# Reading a minibinder interface on a transthyretin-like domain

The surface this binder covers is a patch of beta strands, with exposed backbone running among hydrophobic and polar side chains. It belongs to a transthyretin/hydroxyisourate hydrolase domain-containing protein from Actinomycetes. All structures and outcomes here are computed, so treat them as plausible predictions that no experiment has checked.

Target sequence: MKLSIHITDSAFGVAAADVDVLLRCHVDGGWKDLVRGRTGADGTLAVWSGAPLESGVYQLVCDLDGYYAILGTVPLHPRAIVEFRVSDPVADLHLPLVVSSHSCLSYRGVS

Starting minibinder, 93 residues: HSKSGYFLELKVYVEKDDDFTQYRVSVRSNSKEVLEKFEKEAEKYTEEQDVPAAIYISPDPLGNYYLNVNVNTEDLFKILKEFFEKLIEEELQ

Predicted starting complex, target first:
Amino acid sequence: MKLSIHITDSAFGVAAADVDVLLRCHVDGGWKDLVRGRTGADGTLAVWSGAPLESGVYQLVCDLDGYYAILGTVPLHPRAIVEFRVSDPVADLHLPLVVSSHSCLSYRGVS
Amino acid sequence: HSKSGYFLELKVYVEKDDDFTQYRVSVRSNSKEVLEKFEKEAEKYTEEQDVPAAIYISPDPLGNYYLNVNVNTEDLFKILKEFFEKLIEEELQ
């Protein structure tokens, strides 16, 4: 299974590079951190590759404060959190995220 | 590697935060192209070996690049370190 995210900065029409992304799994009463990475120059990250994710509820936590600090802006949303369900642990999942200093938009991409 | 004018350097990191430990195996090079090749090999290897990993290429401030592979157990870290050691050795032959 491959879980990937693609972050685009809509304010500048460019890929959002070097954004810190944390994957965590919903567990009894909270969240368990699984792995962390950063988006590349094209704004993409293969955040989970190799083994299937177990069925469940997950979050990608994207650090917008860190990203926009380099751009000299304080974003309305300090983090973008994309919560999603994994129902088929072998299916690939691609999650586009479009951000600006004032907005976040996510949707399911083509796997 | 001397023929192509690029270098390959293995680096390892351990990151701890409360209840979270992450291990990173990184390959540094001045060649983004060779690291993209290694990225494809790492994706194939992690899929074949059932190794869950975050995989990405990042630039450094000096104009070089890092291929990074992050895992959450020491056993997976040792497997990836050995894999990249062999991959580097084969590339330099």

Each mutant is made from, and compared with, the working design, meaning the best one so far.

## The paired strand and its neighbours

The first mutant combines Ile55Val and Asn72Leu. Binder Ile55, in strand 3, pairs its backbone with target Ala46, while loop residue Asn72 hydrogen-bonds to the backbone of target Leu34. Compared with the working design, it shows a predicted loss of affinity. No reliable pose emerges. Leucine's side chain cannot hydrogen-bond, which may matter, but either substitution could be responsible.

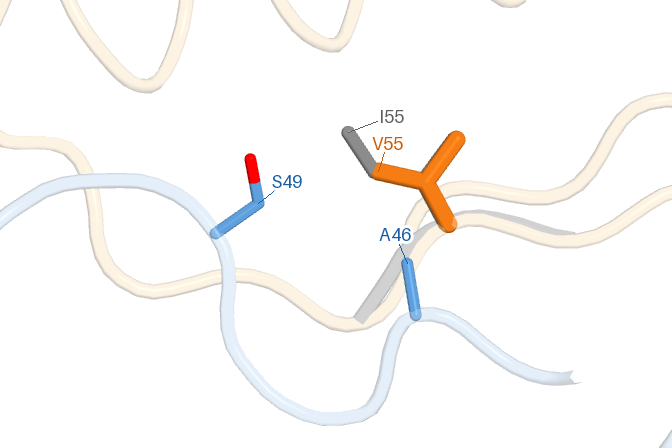
Ile55Val beside target Ala46 and Ser49, with the old side chain gray, the new one orange and target residues blue. Throughout, dashed lines are the polar contacts of just the one model drawn; a bond that most other predictions lack is treated as absent in the text.

Next come Thr46Ile, Ala53Ser and Tyr56Trp. Thr46 grazes target Ser49 and Gly50, Ala53 pairs with the Ser49 backbone, and Tyr56 lies against target Gly37, Arg38 and Leu45. Once these are made, the binder is expected to grip about as tightly as before, so they are dropped. Ile46 rests on Ser49, Ser53 keeps the pairing, and Trp56 adds a hydrogen bond to the Arg38 backbone. Binder Pro52 loses target Ala51, perhaps offsetting those gains.

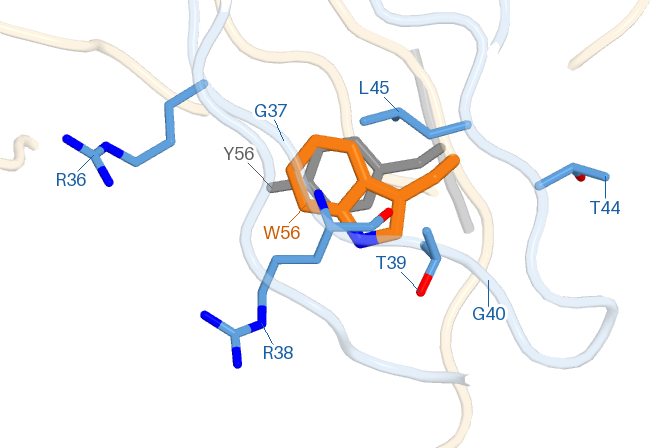
Tyr56Trp with target Gly37, Arg38, Leu45 and their neighbours.

Gln22Leu, Tyr56Val and Ile57Val go in together. Gln22 lies against target Arg36 and bonds to its backbone, Tyr56 covers the patch around target Gly37, and Ile57 skims target Gly40. With these, the binder may well bind far less avidly, according to the prediction. Its placement is uncertain, but losing both a hydrogen-bonding amide and a broad ring is a plausible cause.

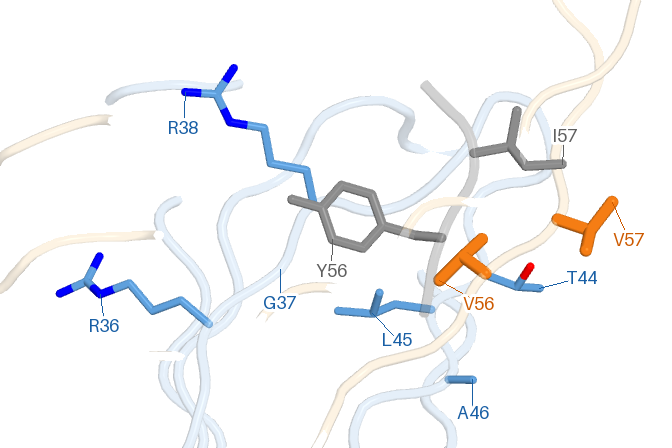
Tyr56Val and Ile57Val near target Gly37, Arg38, Leu45 and Ala46.

Asn70Tyr changes a strand 4 residue that hydrogen-bonds to the backbone of target Arg36. With it in place, the target is predicted to be engaged less well. There is no trustworthy pose to inspect, though a short amide probably reaches that backbone in a way a bulky ring cannot.

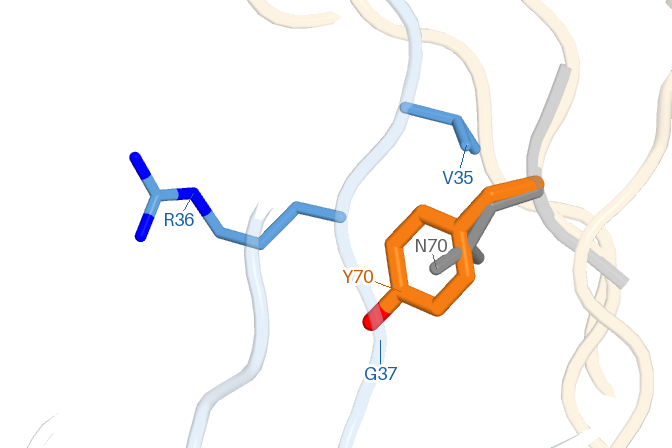
Asn70Tyr laid onto the earlier design's pose, beside target Val35, Arg36 and Gly37.

Phe20Leu is paired with Ala53Tyr. Phe20 covers target Asp33, Leu34 and Val35, and Ala53 pairs with target Ser49. Predicted affinity goes down, and the complex is poorly defined. Leucine may cover too little, or tyrosine may crowd the paired strands; this mutant cannot separate the two.

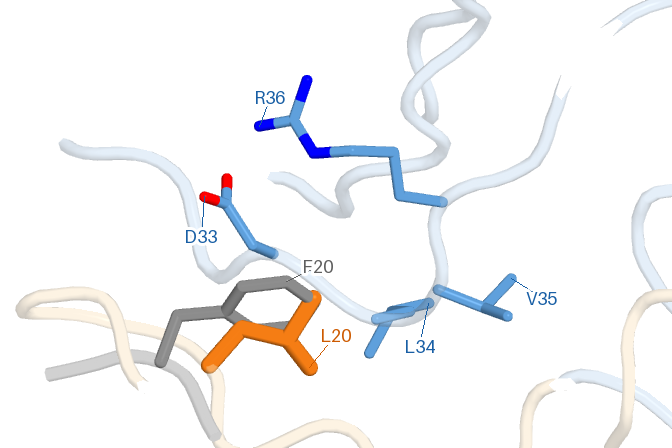
Phe20Leu with target Asp33, Leu34, Val35 and Arg36.

## Strand 3 and its flanks

Val51Ile enlarges a loop residue that only brushes target Ser49, Gly50 and Ala51. The model reports essentially unaltered binding. Isoleucine makes the same glancing contact, so its extra carbon apparently finds little to do.

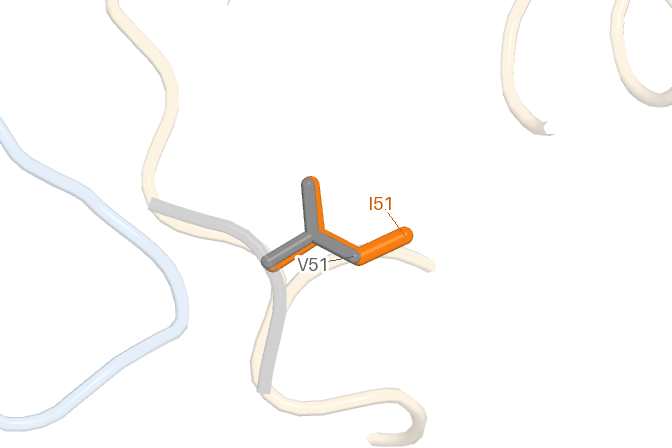
Val51Ile, with no target residue close enough to draw.

Pro59Lys alters a strand 3 residue with no lasting target contact. Relative to the working design, predicted affinity is about unchanged. Lysine finds no steady partner either, which likely explains the indifference.

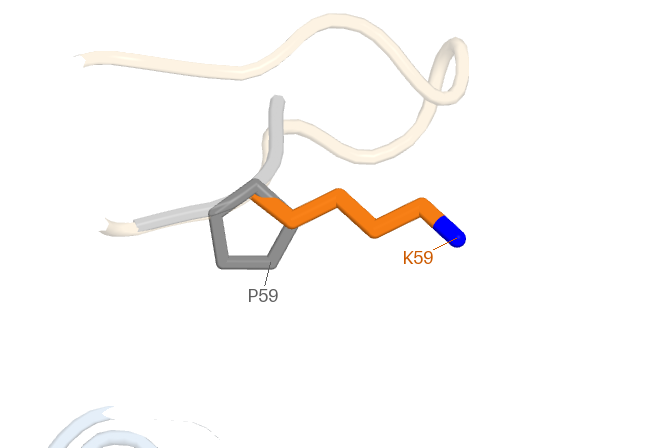
Pro59Lys, with no target residue within drawing range.

Ala54Ile replaces a methyl group nestled against target Val35 and Val47. Once it is made, the binder is expected to grip far more loosely, and no convincing pose is found. Hydrophobic neighbours do not guarantee spare room: a branched side chain here probably pushes the paired strands apart. The starting sequence remains the working design.

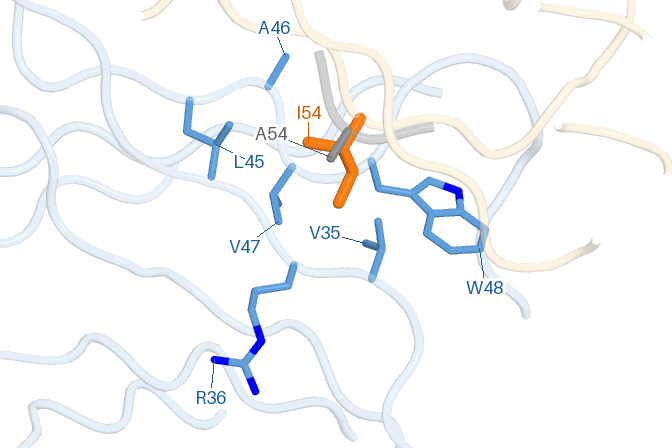
Ala54Ile laid onto the earlier design's pose, among target Val35, Leu45, Val47 and Trp48.

Another mutant carries Asp18Gly, Tyr56Trp and Glu82Lys. Of the old residues, only Tyr56 steadily touches the target, at Gly37, Arg38 and Leu45. The prediction is that this binder may well bind more avidly, and it becomes the working design. Trp56 covers the same residues, Gly18 and Lys82 make no steady contact, and binder Phe20 now reaches target Leu22. A wider ring could suit the flat surface over a glycine, but Trp56 also appeared in a neutral mutant, so it cannot take the credit alone.

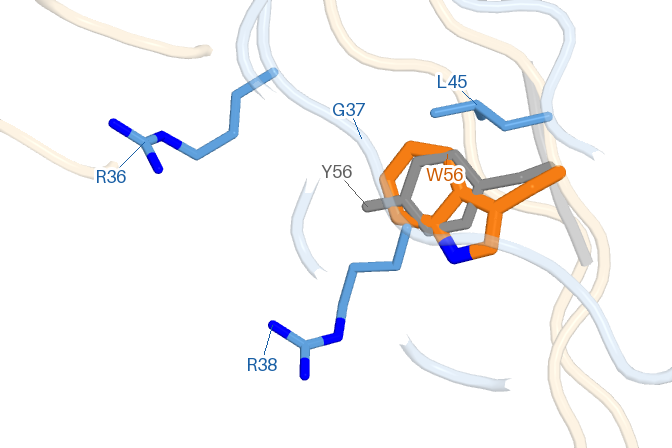
Tyr56Trp against target Arg36, Gly37, Arg38 and Leu45.

## The sheet face and its rim

Phe20Tyr, Thr46Tyr and Glu47Tyr arrive together. Phe20 sits on target Leu22 and Asp33 through Val35, while Thr46 grazes target Ser49 and Gly50, and Glu47 grazes Gly50. With these tyrosines in place, modelled engagement is far worse. No dependable pose results. A hydroxyl on a largely hydrophobic patch, or crowding along helix 1, could be to blame.

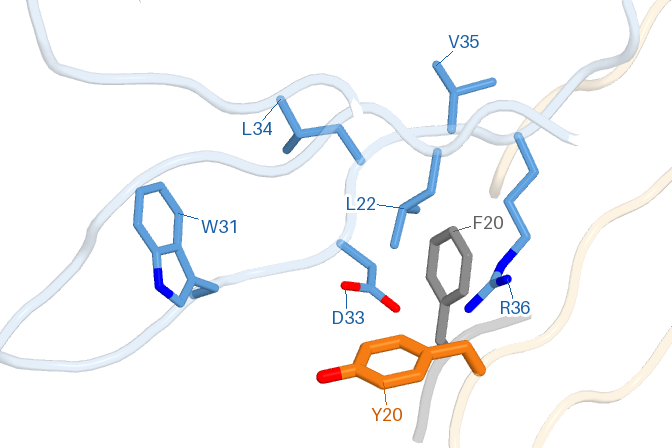
Phe20Tyr near target Leu22, Asp33, Leu34 and Val35.

Val51Ile and Pro59Lys are now combined. Val51 still skims target Ser49 through Ala51, and Pro59 has no steady partner. Predicted affinity goes up, and both are carried forward. The contacts are unchanged and do not explain it. Each was neutral alone in the starting design, so the combination or the new background may matter.

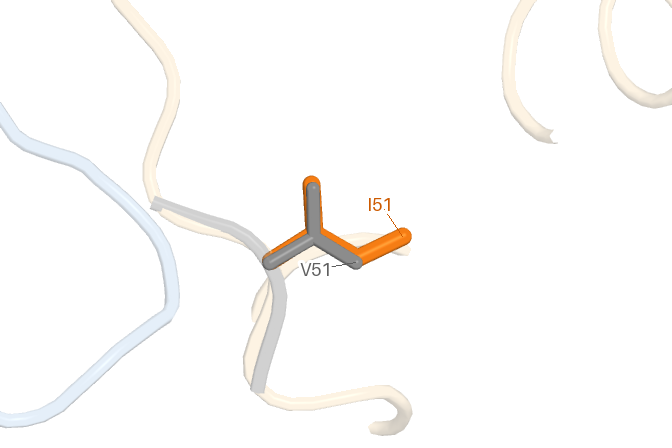
Val51Ile, with no target residue near enough to show.

Thr46Val accompanies Ala54Leu. Thr46 lightly touches target Ser49 and Gly50, and Ala54 rests on target Val47. The model reports severely impaired binding, without a credible pose. Thr46Val may contribute, but the resemblance to Ala54Ile suggests that binder position 54 lacks room.

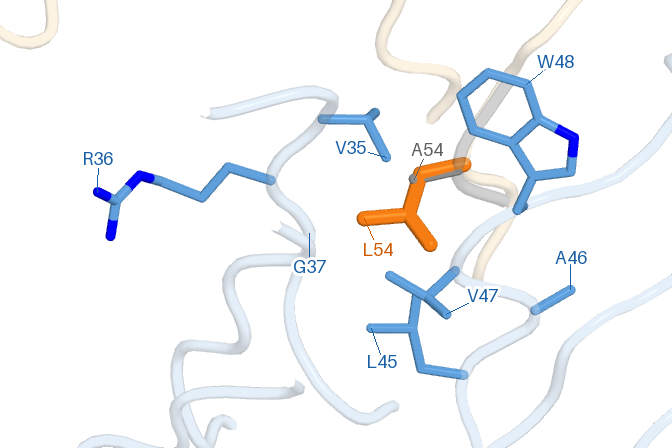
Ala54Leu laid onto the earlier design's pose, among target Val35, Leu45, Val47 and Trp48.

## Polar contacts from the sheet and helix 1

Consider Gln22Trp, Glu43Gln and Asn72Lys. Gln22 lies on target Val35 and Arg36 and bonds to the latter's backbone, Glu43 forms a salt bridge with target Lys2, and Asn72 bonds to the backbone of target Leu34. Against the working design, this mutant shows a large predicted loss of affinity.

Trp22 spreads over target Asp33 through Arg36 without the hydrogen bond, while binder Phe20 loses target Leu22, Leu34 and Val35. Lys72 bonds to the Asp33 backbone instead, and Gln43 yields the salt bridge to binder Glu47. Tryptophan may be displacing Phe20, although no substitution is isolated here.

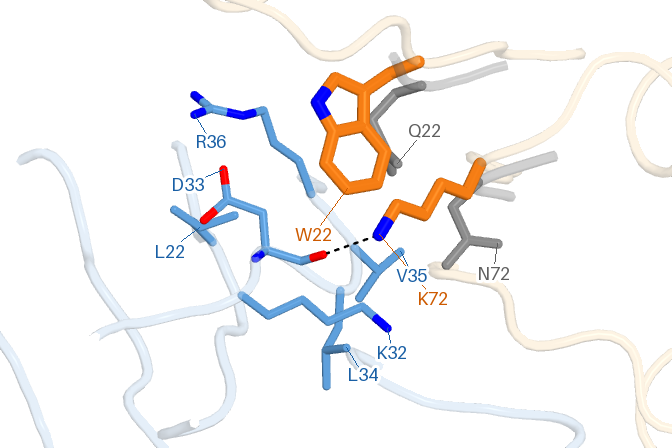
Gln22Trp and Asn72Lys with target Leu22 and Lys32 through Arg36.

Glu43Thr, on its own, removes the acid paired with target Lys2. Once it is made, the binder is expected to hold on about as tightly, and the working design stands. Thr43 only brushes target Lys2 and Ser49, but binder Glu47 takes over the salt bridge and Ile55 settles against Ser49. The neighbouring acid seems to compensate.

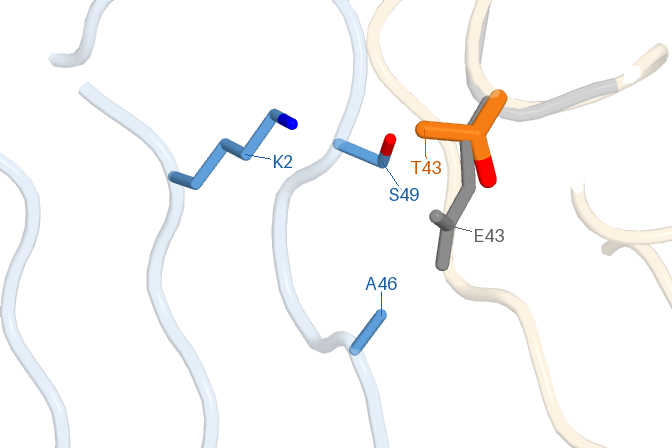
Glu43Thr beside target Lys2, Ala46 and Ser49.

Asn70Leu exchanges the amide bonded to the backbone of target Arg36 for a similarly sized hydrocarbon. With it, the binder may well bind far less avidly, the model suggests, and its position becomes uncertain. Since tyrosine also fares poorly, asparagine's hydrogen-bonding geometry probably matters beyond size alone.

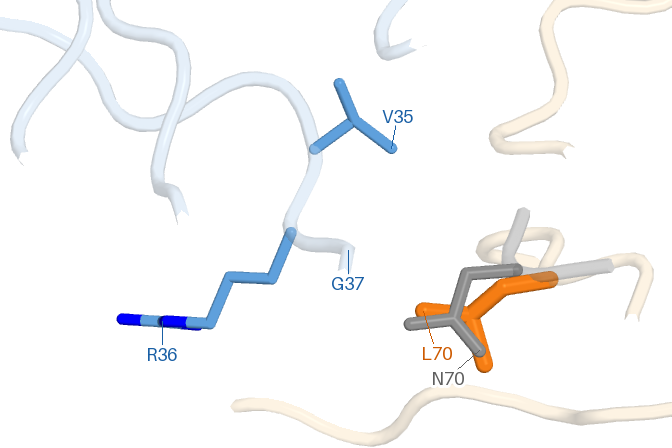
Asn70Leu laid onto the earlier design's pose, beside target Val35, Arg36 and Gly37.

Glu47Gln neutralizes a helix 1 residue that just reaches target Gly50. With it in place, the target is predicted to be engaged better, and the substitution is kept. Gln47 lies against target Met1 and hydrogen-bonds to target Ser49. Binder Thr46 also bonds to Ser49, Glu43 nestles against target Lys2, and Asp50 replaces Pro52 against target Ala51. An amide can both donate and accept hydrogen bonds, which may help organize this polar edge.

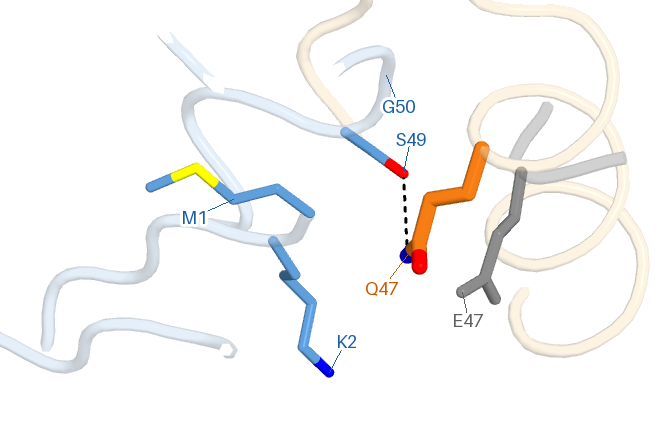
Glu47Gln with target Met1, Lys2, Ser49 and Gly50.

Tyr45Phe comes with Asp50Gly. Tyr45 has no persistent target contact, whereas Asp50 leans on target Ala51. Predicted affinity drops sharply. Phe45 remains out of contact and Gly50 only skims target Gly50 and Ala51. Binder Pro52 regains Ala51, but Thr46 loses its bond to target Ser49, and Glu43 and Gln47 lose their packing on target Lys2 and Met1. A floppier loop or a shifted helix could be the cause.

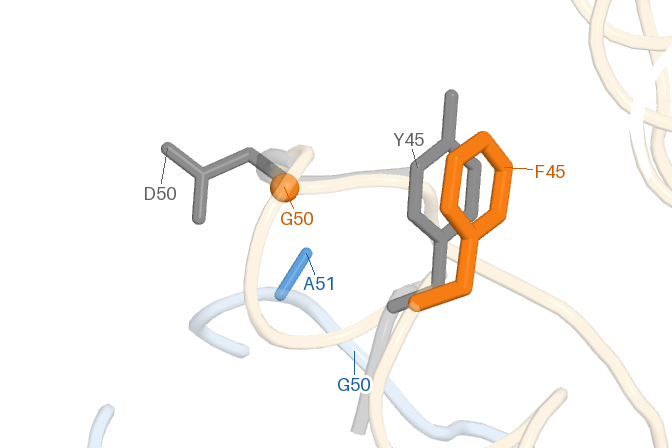
Asp50Gly and Tyr45Phe with target Gly50 and Ala51.

## The whole interface

The best design carries Asp18Gly, Glu47Gln, Val51Ile, Tyr56Trp, Pro59Lys and Glu82Lys. It is predicted to bind far better than the start, with a confidently modelled interface.

Final sequence: HSKSGYFLELKVYVEKDGDFTQYRVSVRSNSKEVLEKFEKEAEKYTQEQDIPAAIWISKDPLGNYYLNVNVNTEDLFKILKKFFEKLIEEELQ

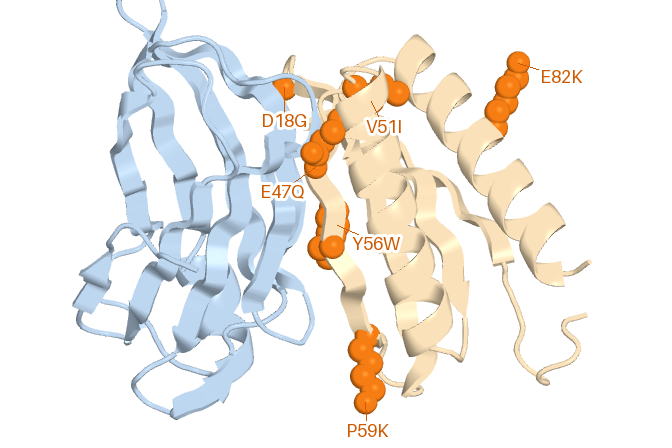
The final complex, with the target pale blue, the binder pale orange and side chains that differ from the start as orange spheres.

The predictions favor a binder that pairs backbone to backbone with this target, here through Ala53, Ile55 and Ile57 against target Ser49, Ala46 and Ala41. Binder position 54 should stay small. Aromatic rings suit the flanking patches, with Phe20 over target Leu22 and Asp33 through Val35, and tryptophan or tyrosine at position 56 over target Gly37.

They also favor amides that reach the target's backbone, most clearly binder Asn70 and, less certainly, Gln22 and Asn72. On helix 1, they favor Gln47 and Thr46 bonding to target Ser49, with an acid within reach of target Lys2. Binder Asp17 supplies another salt bridge, to target Arg36.

They argue against bulk at binder position 54 and against replacing Asn70 with leucine or tyrosine. Tryptophan at 22, glycine at 50 and replacements for Phe20 also look risky, though those appear only alongside other substitutions.